Minibinder substitutions against a Hyphomicrobium GFA family protein

The target was a GFA family protein from an unclassified Hyphomicrobium, possibly a single domain of it.

Target sequence: MADAFASGGCLCGEVTFTAAAPPIVMSQCHCTDCQRVSGGGHLSVARFKRDDIAIKGQPKTHAIRADSGNVITRHFCPTCGSRLFSETTGRPGIIGVMAGAFDDNSWFQPEMIIFKRSQPLWDITTCDVPGYQTLPPPI

Starting binder: SYSPEQKEYMLNLMQKTIDRQNAKVKEDPEENKDLKQSAKDLQRLKKRMEKAFNDNAKFDKLSMGFIMFLK

Structure prediction before any mutation:
């Protein structure tokens, strides 16, 4: 079998995945929705071609319709609650993977930090990558 | 508003993202139709943003397309 670029999974091991190739883009988002879904001050996501991610197990999903009409689907382990993946109809063929879900995430380097105006003061992050102060778009 | 340096960084990252998607499309064009469309959409957005480089209000509005791509 060819070596994967990376692998990971949920806390309990019920859901695992491999990434066959490097991500398309990596970012961090501080918007209040990303704070809520991560449980911290930001969400760290590596985005991959969907077919580069092979999933074993049965993550549960929660889907919402954004005001744009796009459907956002978040995947998590139903046993341990670990948040693993996100998809949106606005980015077809692309899957976001939580940076914390990888077994070795030392390769993760955000290329852009967005919604920095919402960054909590207690959420100290590196400043080497340009941060963007953008507010969420109007509904 | 973004500084010129911030605008250039964002446009450069958009191009890197386009190039990474196009590399995948080249590997298997028939199975990568979604990535091909995504790269085309980003390229069109990037061209509009370049034309608006000196118009802060228009650039900021257009840039939300890429920012939401990253969100």
């Amino acid at each position: 079998m060819a070596d994967a670029f990376a692998s990971g999974g949920c806390l309990c091991g019920e859901v695992t995945f491999t990434a066959a190739a490097p991500p398309i883009v990596m970012s961090q988002c501080h918007c209040t929705d990303c704070q809520r879904v991560s449980g911290g001050g930001h969400l760290s996501v590596a985005r991959f071609k969907r077919d580069d991610i092979a999933i074993k197990g049965q993550p549960k999903t929660h889907a919402i319709r954004a005001d744009s009409g796009n459907v956002i689907t978040r995947h998590f382990c139903p046993t341990c609650g670990s948040r693993l993946f996100s998809e949106t109809t606005g980015r077809p063929g692309i899957i976001g993977v939580m940076a914390g879900a990888f077994d070795d995430n030392s390769w993760f380097q955000p290329e852009m930090i967005i919604f920095k105006r919402s960054q909590p003061l207690w959420d100290i992050t590196t400043c080497d990558v340009p941060g963007y102060q953008t507010l969420p778009p109007p509904i | 508003s973004y500084s010129p340096e911030q605008k250039e960084y964002m446009l450069n990252l958009m191009q890197k993202t386009i190039d990474r998607q196009n590399a995948k499309v080249k590997e298997d064009p028939e199975e990568n139709k979604d990535l091909k469309q995504s790269a085309k959409d980003l390229q069109r957005l990037k061209k509009r943003m370049e034309k608006a480089f000196n118009d802060n209000a228009k650039f900021d509005k257009l840039s939300m397309g890429f920012i939401m791509f990253l969100k």

All structures, and all gains, losses and neutral effects described here, were computed rather than measured.

The first candidate was S38I+I67L. Binder Ser38, in helix 2, grazed target Ile94, while Ile67, in helix 3, rested on target Ile114, Phe115 and Thr134. Predicted binding was greatly diminished, and the starting design remained the parent, the best design so far. The candidate had no reliable pose, so no contacts could explain the loss.

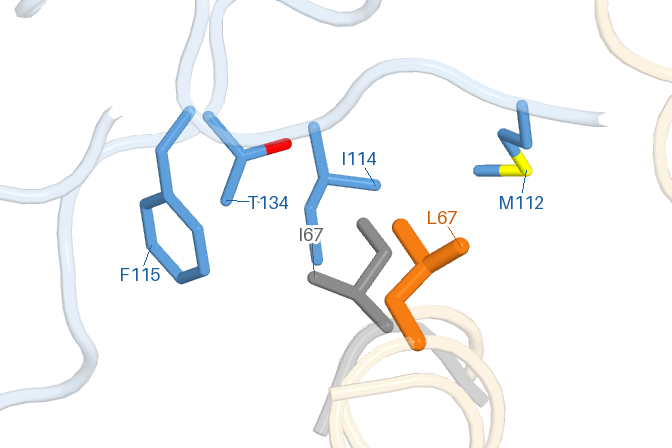
I67L overlaid on the parent's pose near target Ile114, Phe115 and Thr134, with the old side chain gray, the new one orange and target residues blue. Dashes in these pictures mark polar contacts in a single prediction; the text counts only contacts that most of the models share.

L13I+I67V+L70E changed Ile67 along with binder Leu13, which touched target Val25, Glu111 and Met112, and binder Leu70, which lay against target Val25, Ser27, Met112 and Ile114. The set appeared to impair predicted binding severely. No dependable pose emerged. Placing a carboxylate among Leu70's largely nonpolar neighbours was a plausible cost, though it was not tested alone.

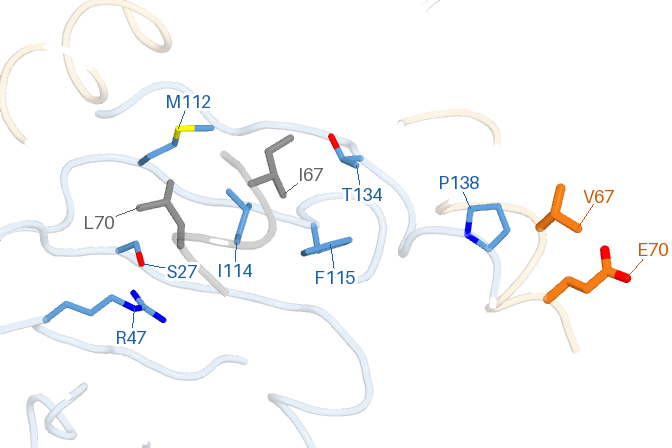
L70E and I67V overlaid on the parent's pose near target Ser27, Arg47, Met112, Ile114 and Phe115.

In Q6E+E31K, binder Gln6 of helix 1 had packed on target Tyr132 and shared a backbone hydrogen bond with it, and binder Glu31 had brushed target Asp51. Under this pair, predicted binding was far better, and the candidate became the parent. Glu6 kept the same contacts and Lys31 made no lasting ones. Binder Met68 gained target Phe115, while binder Asp34 lost target Gly93. Removing an acid near Asp51 may have eased repulsion, but the contacts did little to explain so large a gain.

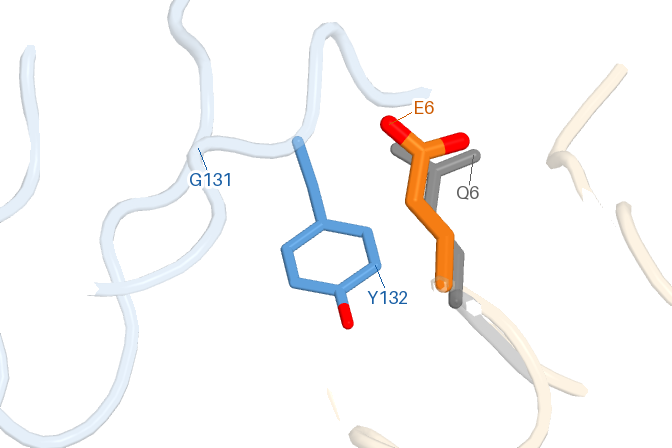
Q6E beside target Gly131 and Tyr132.

I67L was then examined alone, with the parent's Ile67 lying on target Ile114 and Phe115. Modelled binding was diminished by it. Leu67 touched the same two residues, and binder Met64 also reached Phe115. Isoleucine's shape perhaps fitted better in this parent, although the contacts showed no clear defect.

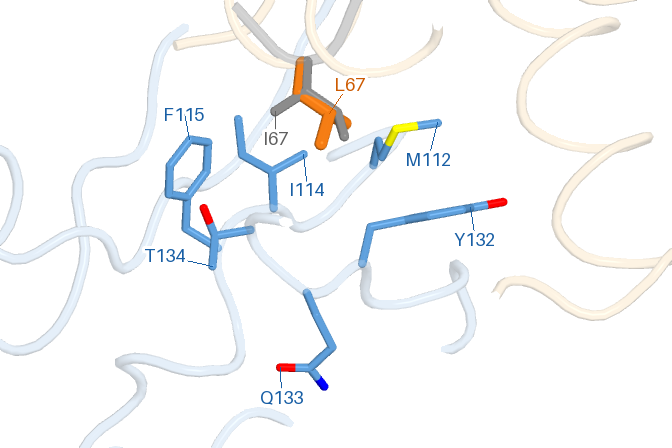
I67L among target Met112, Ile114, Phe115 and Thr134.

L13Y replaced the helix 1 leucine that sat against target Glu111 and Met112. It appeared to impair predicted binding heavily. The complex could not be placed with confidence, possibly because the larger, polar-tipped ring did not fit the space the leucine had filled.

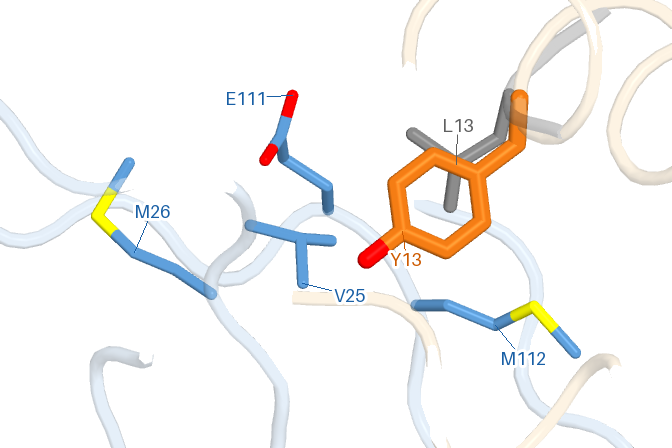
L13Y overlaid on the parent's pose near target Val25, Glu111 and Met112.

E6Q restored the original glutamine where binder Glu6 had packed on target Tyr132 and made a backbone hydrogen bond. Under E6Q, computed binding was far worse. Gln6 now only skimmed Tyr132. Since Lys31 was still present, it could not sustain the earlier gain alone, and Glu6 evidently mattered. Why was unclear, as glutamine had made both contacts in the starting design.

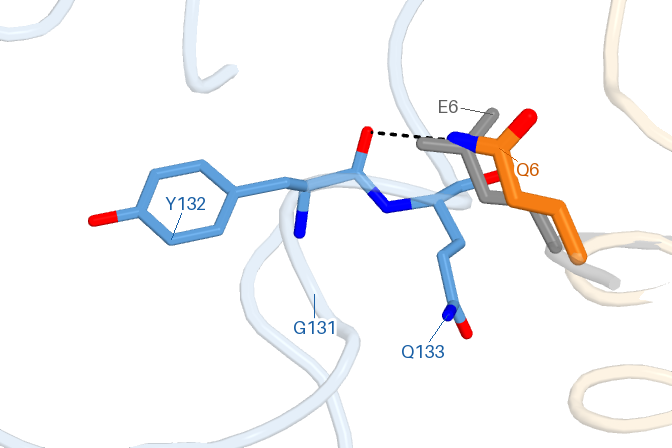
E6Q beside target Gly131, Tyr132 and Gln133.

The next candidate, Y2K+E6S+L70F, altered binder Tyr2 and Glu6, both on target Tyr132, and Leu70, which added backbone hydrogen bonds with target Ser27 and Arg47 to its packing. Predicted binding was sharply diminished, and no trustworthy pose was found. Weaker packing on Tyr132 or crowding by Phe70 could each have contributed.

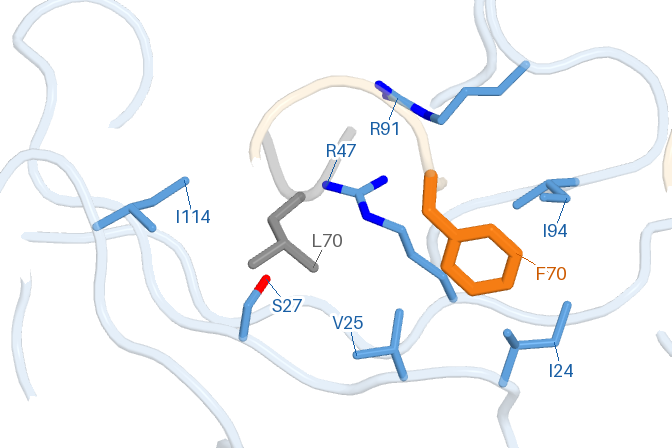
L70F overlaid on the parent's pose near target Val25, Ser27, Arg47 and Ile114.

L35Q+L70I paired another change at Leu70 with one at binder Leu35, which leaned from helix 2 onto target Lys49 and Ile94. The pair appeared to impair modelled binding greatly, leaving no credible pose. Glutamine made a nonpolar contact polar, and isoleucine moved a branch closer to the backbone; either might have disturbed the fit.

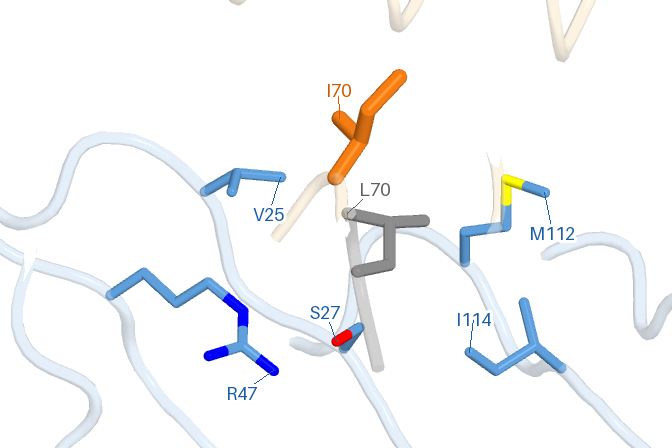
L70I overlaid on the parent's pose near target Val25, Ser27, Arg47, Met112 and Ile114.

P4R+T17I changed two helix 1 residues: Pro4, which had no stable target contact, and Thr17, which lightly touched target Ile24 and Val25. Under these substitutions, predicted binding was better, and both were carried forward. Arg4 also lacked a steady partner, whereas Ile17 packed on Val25; binder Met68 lost target Phe115. A larger nonpolar side chain meeting valine was the likelier source of the gain, though Arg4 could not be excluded.

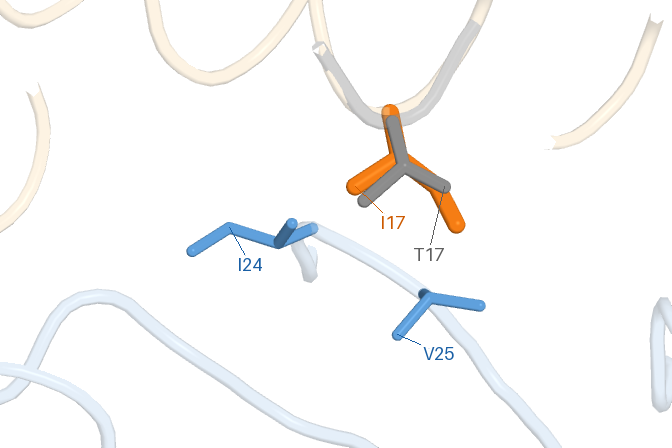
T17I beside target Ile24 and Val25.

Y9I+I67V was examined next. Binder Tyr9 had hydrogen-bonded to the backbone of target Glu111 and packed on target Pro130, and Ile67 had touched target Ile114, Phe115 and Thr134. Computed binding was diminished. Ile9 kept Pro130 but had no hydroxyl for the hydrogen bond, and Val67 no longer reached Thr134. Binder Met64 also lost Thr134, and binder Lys71 lost Phe115. Both replacements were probably too short to do the same work.

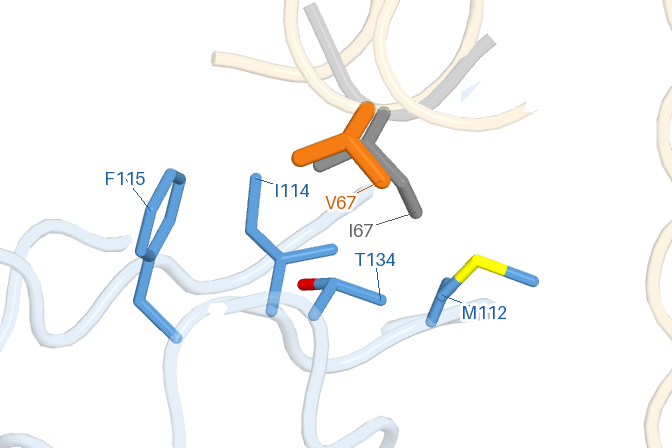
I67V among target Met112, Ile114, Phe115 and Thr134.

Y2F removed the hydroxyl from binder Tyr2, which lay on target Tyr132 from the N-terminal loop. It appeared to have essentially no effect on predicted binding, and the parent was retained. Phe2 still packed on Tyr132, suggesting that the ring was sufficient here. Binder Met64 and Ile67 lost target Thr134, and binder Phe66 lost target Met112, without an evident net cost.

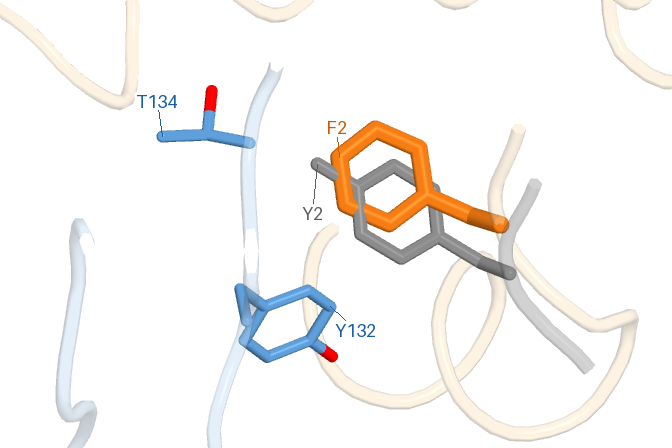
Y2F beside target Tyr132 and Thr134.

Q21H+S38R replaced binder Gln21, which packed on target Ile24, and Ser38, which just reached target Ile94. Under this pair, modelled binding was far worse. His21 stayed on Ile24, while Arg38 packed on target Arg91 and hydrogen-bonded to the backbone of target Pro92. Binder Lys24 lost target Lys49, and Met64 lost target Thr134. Bringing two arginines together may have cost more than the new contacts returned, but His21 could also have been responsible.

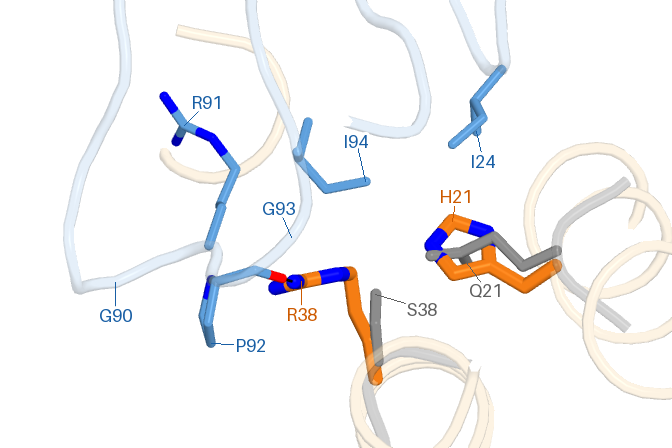
S38R and Q21H near target Ile24, Arg91, Pro92 and Ile94.

E6K reversed the charge of the binder glutamate on target Tyr132. Predicted binding was diminished by it. Lys6 kept the packing and backbone hydrogen bond, and even added packing on target Pro130 and a hydrogen bond to the backbone of target Gly131, so its contacts did not explain the decline. The position seemed to prefer glutamate, though not through charge alone, since neutral glutamine had caused a larger drop in an earlier parent.

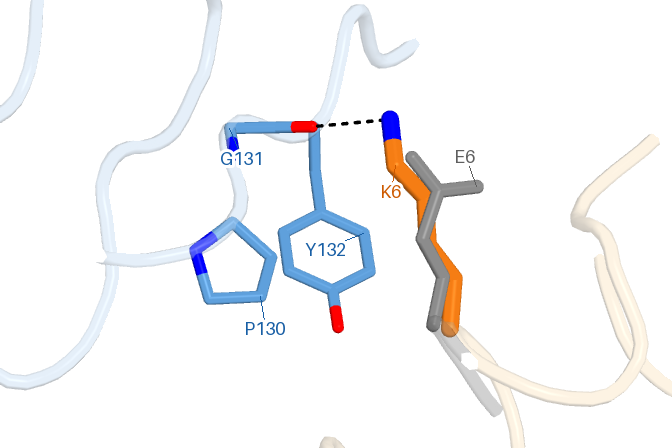
E6K beside target Pro130, Gly131 and Tyr132.

In R20I+D34N, binder Arg20 had formed a salt bridge with target Glu111, packed on target Ile24 and hydrogen-bonded to its backbone. Binder Asp34 had rested on target Pro92 and Gly93. The pair appeared to impair computed binding severely, and no convincing pose remained. Isoleucine could supply neither of Arg20's polar links, a likely cause that could not be separated from D34N.

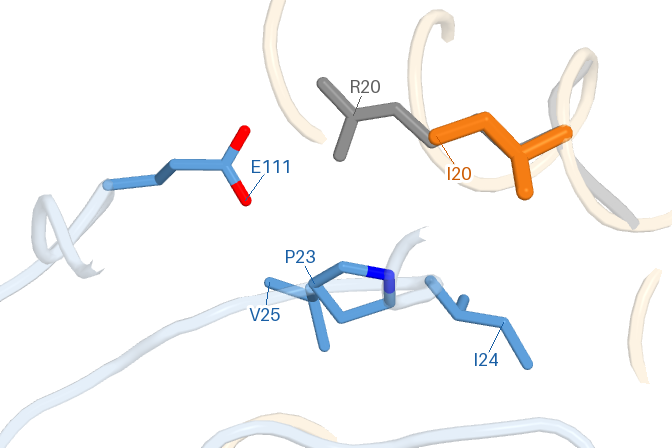
R20I overlaid on the parent's pose near target Ile24, Val25 and Glu111.

F66Y added a hydroxyl to binder Phe66, a helix 3 residue lying against target Met112. Under F66Y, predicted binding was far worse. With no reliable pose, the cause was uncertain, but the hydroxyl may have been crowded or buried without a partner, at the interface or within the binder itself.

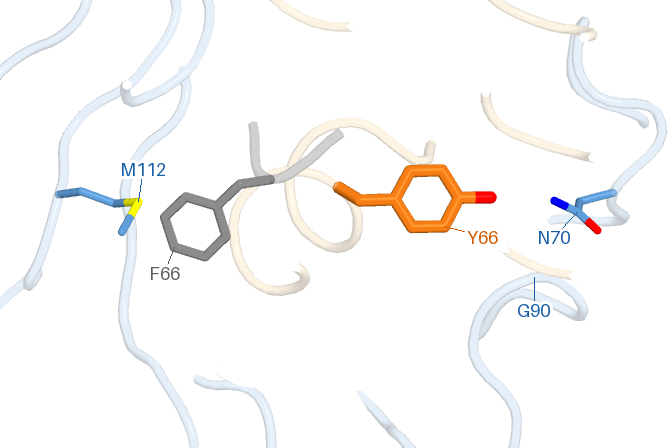
F66Y near target Asn70, Gly90 and Met112.

Q21L was examined at the helix 1 glutamine that packed on target Ile24. Modelled binding was enhanced by it, and the candidate became the parent. Leu21 touched both Ile24 and target Ile94. Binder Leu35 also gained Ile94, and Ser38 hydrogen-bonded to the backbone of target Pro92, while Met64 lost target Thr134 and Lys71 exchanged target Phe115 for Cys34. An aliphatic side chain probably suited the two isoleucines better than a polar amide had.

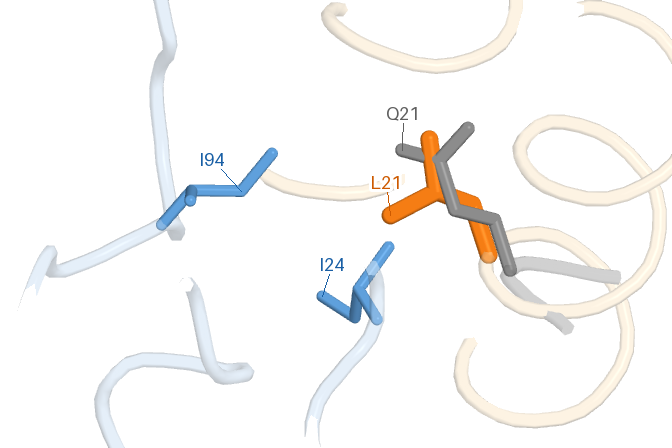
Q21L beside target Ile24 and Ile94.

K24Y+S38I+I67L involved all three helices. Binder Lys24 had packed on target Lys49 and formed a salt bridge with target Asp52, Ser38 had bonded to the backbone of target Pro92, and Ile67 had lain on target Ile114 and Phe115. The set appeared to improve predicted binding and was carried forward. Tyr24 kept Lys49 and hydrogen-bonded to Asp52, plausibly preserving a polar link without placing two positive charges together. Ile38 packed on target Arg91, Pro92 and Ile94, and Leu67 on Phe115 and Thr134. Binder Tyr2 gained a hydrogen bond to Thr134, while Leu21 and Phe69 lost Ile94. S38I+I67L had fared very poorly in the starting design, so its effect seemed to depend on Tyr24 or the other accumulated substitutions.

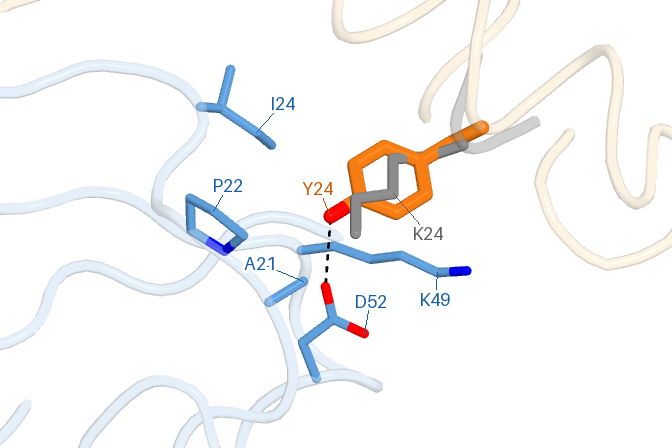
K24Y near target Ile24, Lys49 and Asp52.

In Y9V+K71M, binder Tyr9 had packed on target Glu111, Val129 and Pro130 and bonded to the Glu111 backbone. The binder's terminal Lys71 had touched target Cys31, Phe115 and Pro136, with a salt bridge to target Asp33 and a backbone hydrogen bond to target Arg47. Under this pair, predicted binding was worse. Val9 retained only Pro130. Met71 kept the Arg47 bond and packed on target Cys29, Ile114 and Phe115, but lacked the salt bridge. Losing a polar anchor at each site probably outweighed the new packing.

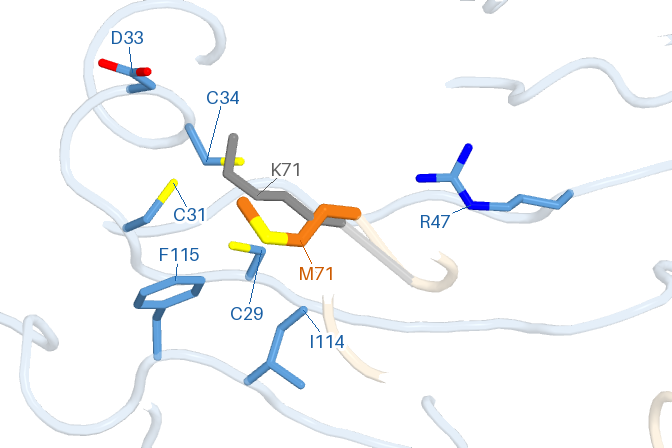
K71M among target Cys29, Cys31, Asp33, Arg47, Ile114 and Phe115.

The best design overall carried P4R+Q6E+T17I+Q21L+K24Y+E31K+S38I+I67L. It had a confidently modelled interface and was predicted to bind far better than the starting design.

Final binder: SYSREEKEYMLNLMQKIIDRLNAYVKEDPEKNKDLKQIAKDLQRLKKRMEKAFNDNAKFDKLSMGFLMFLK

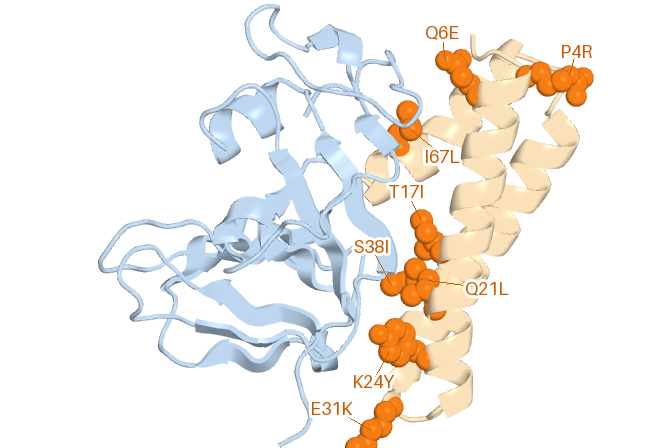
The final complex, with the target pale blue, the binder pale orange and side chains that differ from the start shown as orange spheres.

Along binder helix 1, the predictions favored an aromatic ring at position 2 and glutamate at 6 against target Tyr132, with Tyr9 and Arg20 anchored to target Glu111. They favored aliphatic side chains at 13, 17 and 21 over target Met112, Val25 and Ile24, with Leu21 supported by a single substitution. Tyr24 beside target Lys49 and Asp52, and Ile38 on the target's Arg91 to Ile94 stretch, were favored only together with Leu67, which had been unfavorable alone.

At the C-terminal end, the predictions favored keeping nonpolar residues at binder positions 64 to 70 against target Met112, Ile114, Phe115 and Thr134, along with backbone hydrogen bonds to target Ser27, Arg47 and Arg91 and a lysine at 71 near target Asp33. The clearest things to avoid were tyrosine at binder 13 or 66 and glutamine or lysine at 6. Shortening Tyr9, replacing Arg20, Leu70 or Lys71, and putting arginine at 38 also accompanied predicted losses, though only in combinations.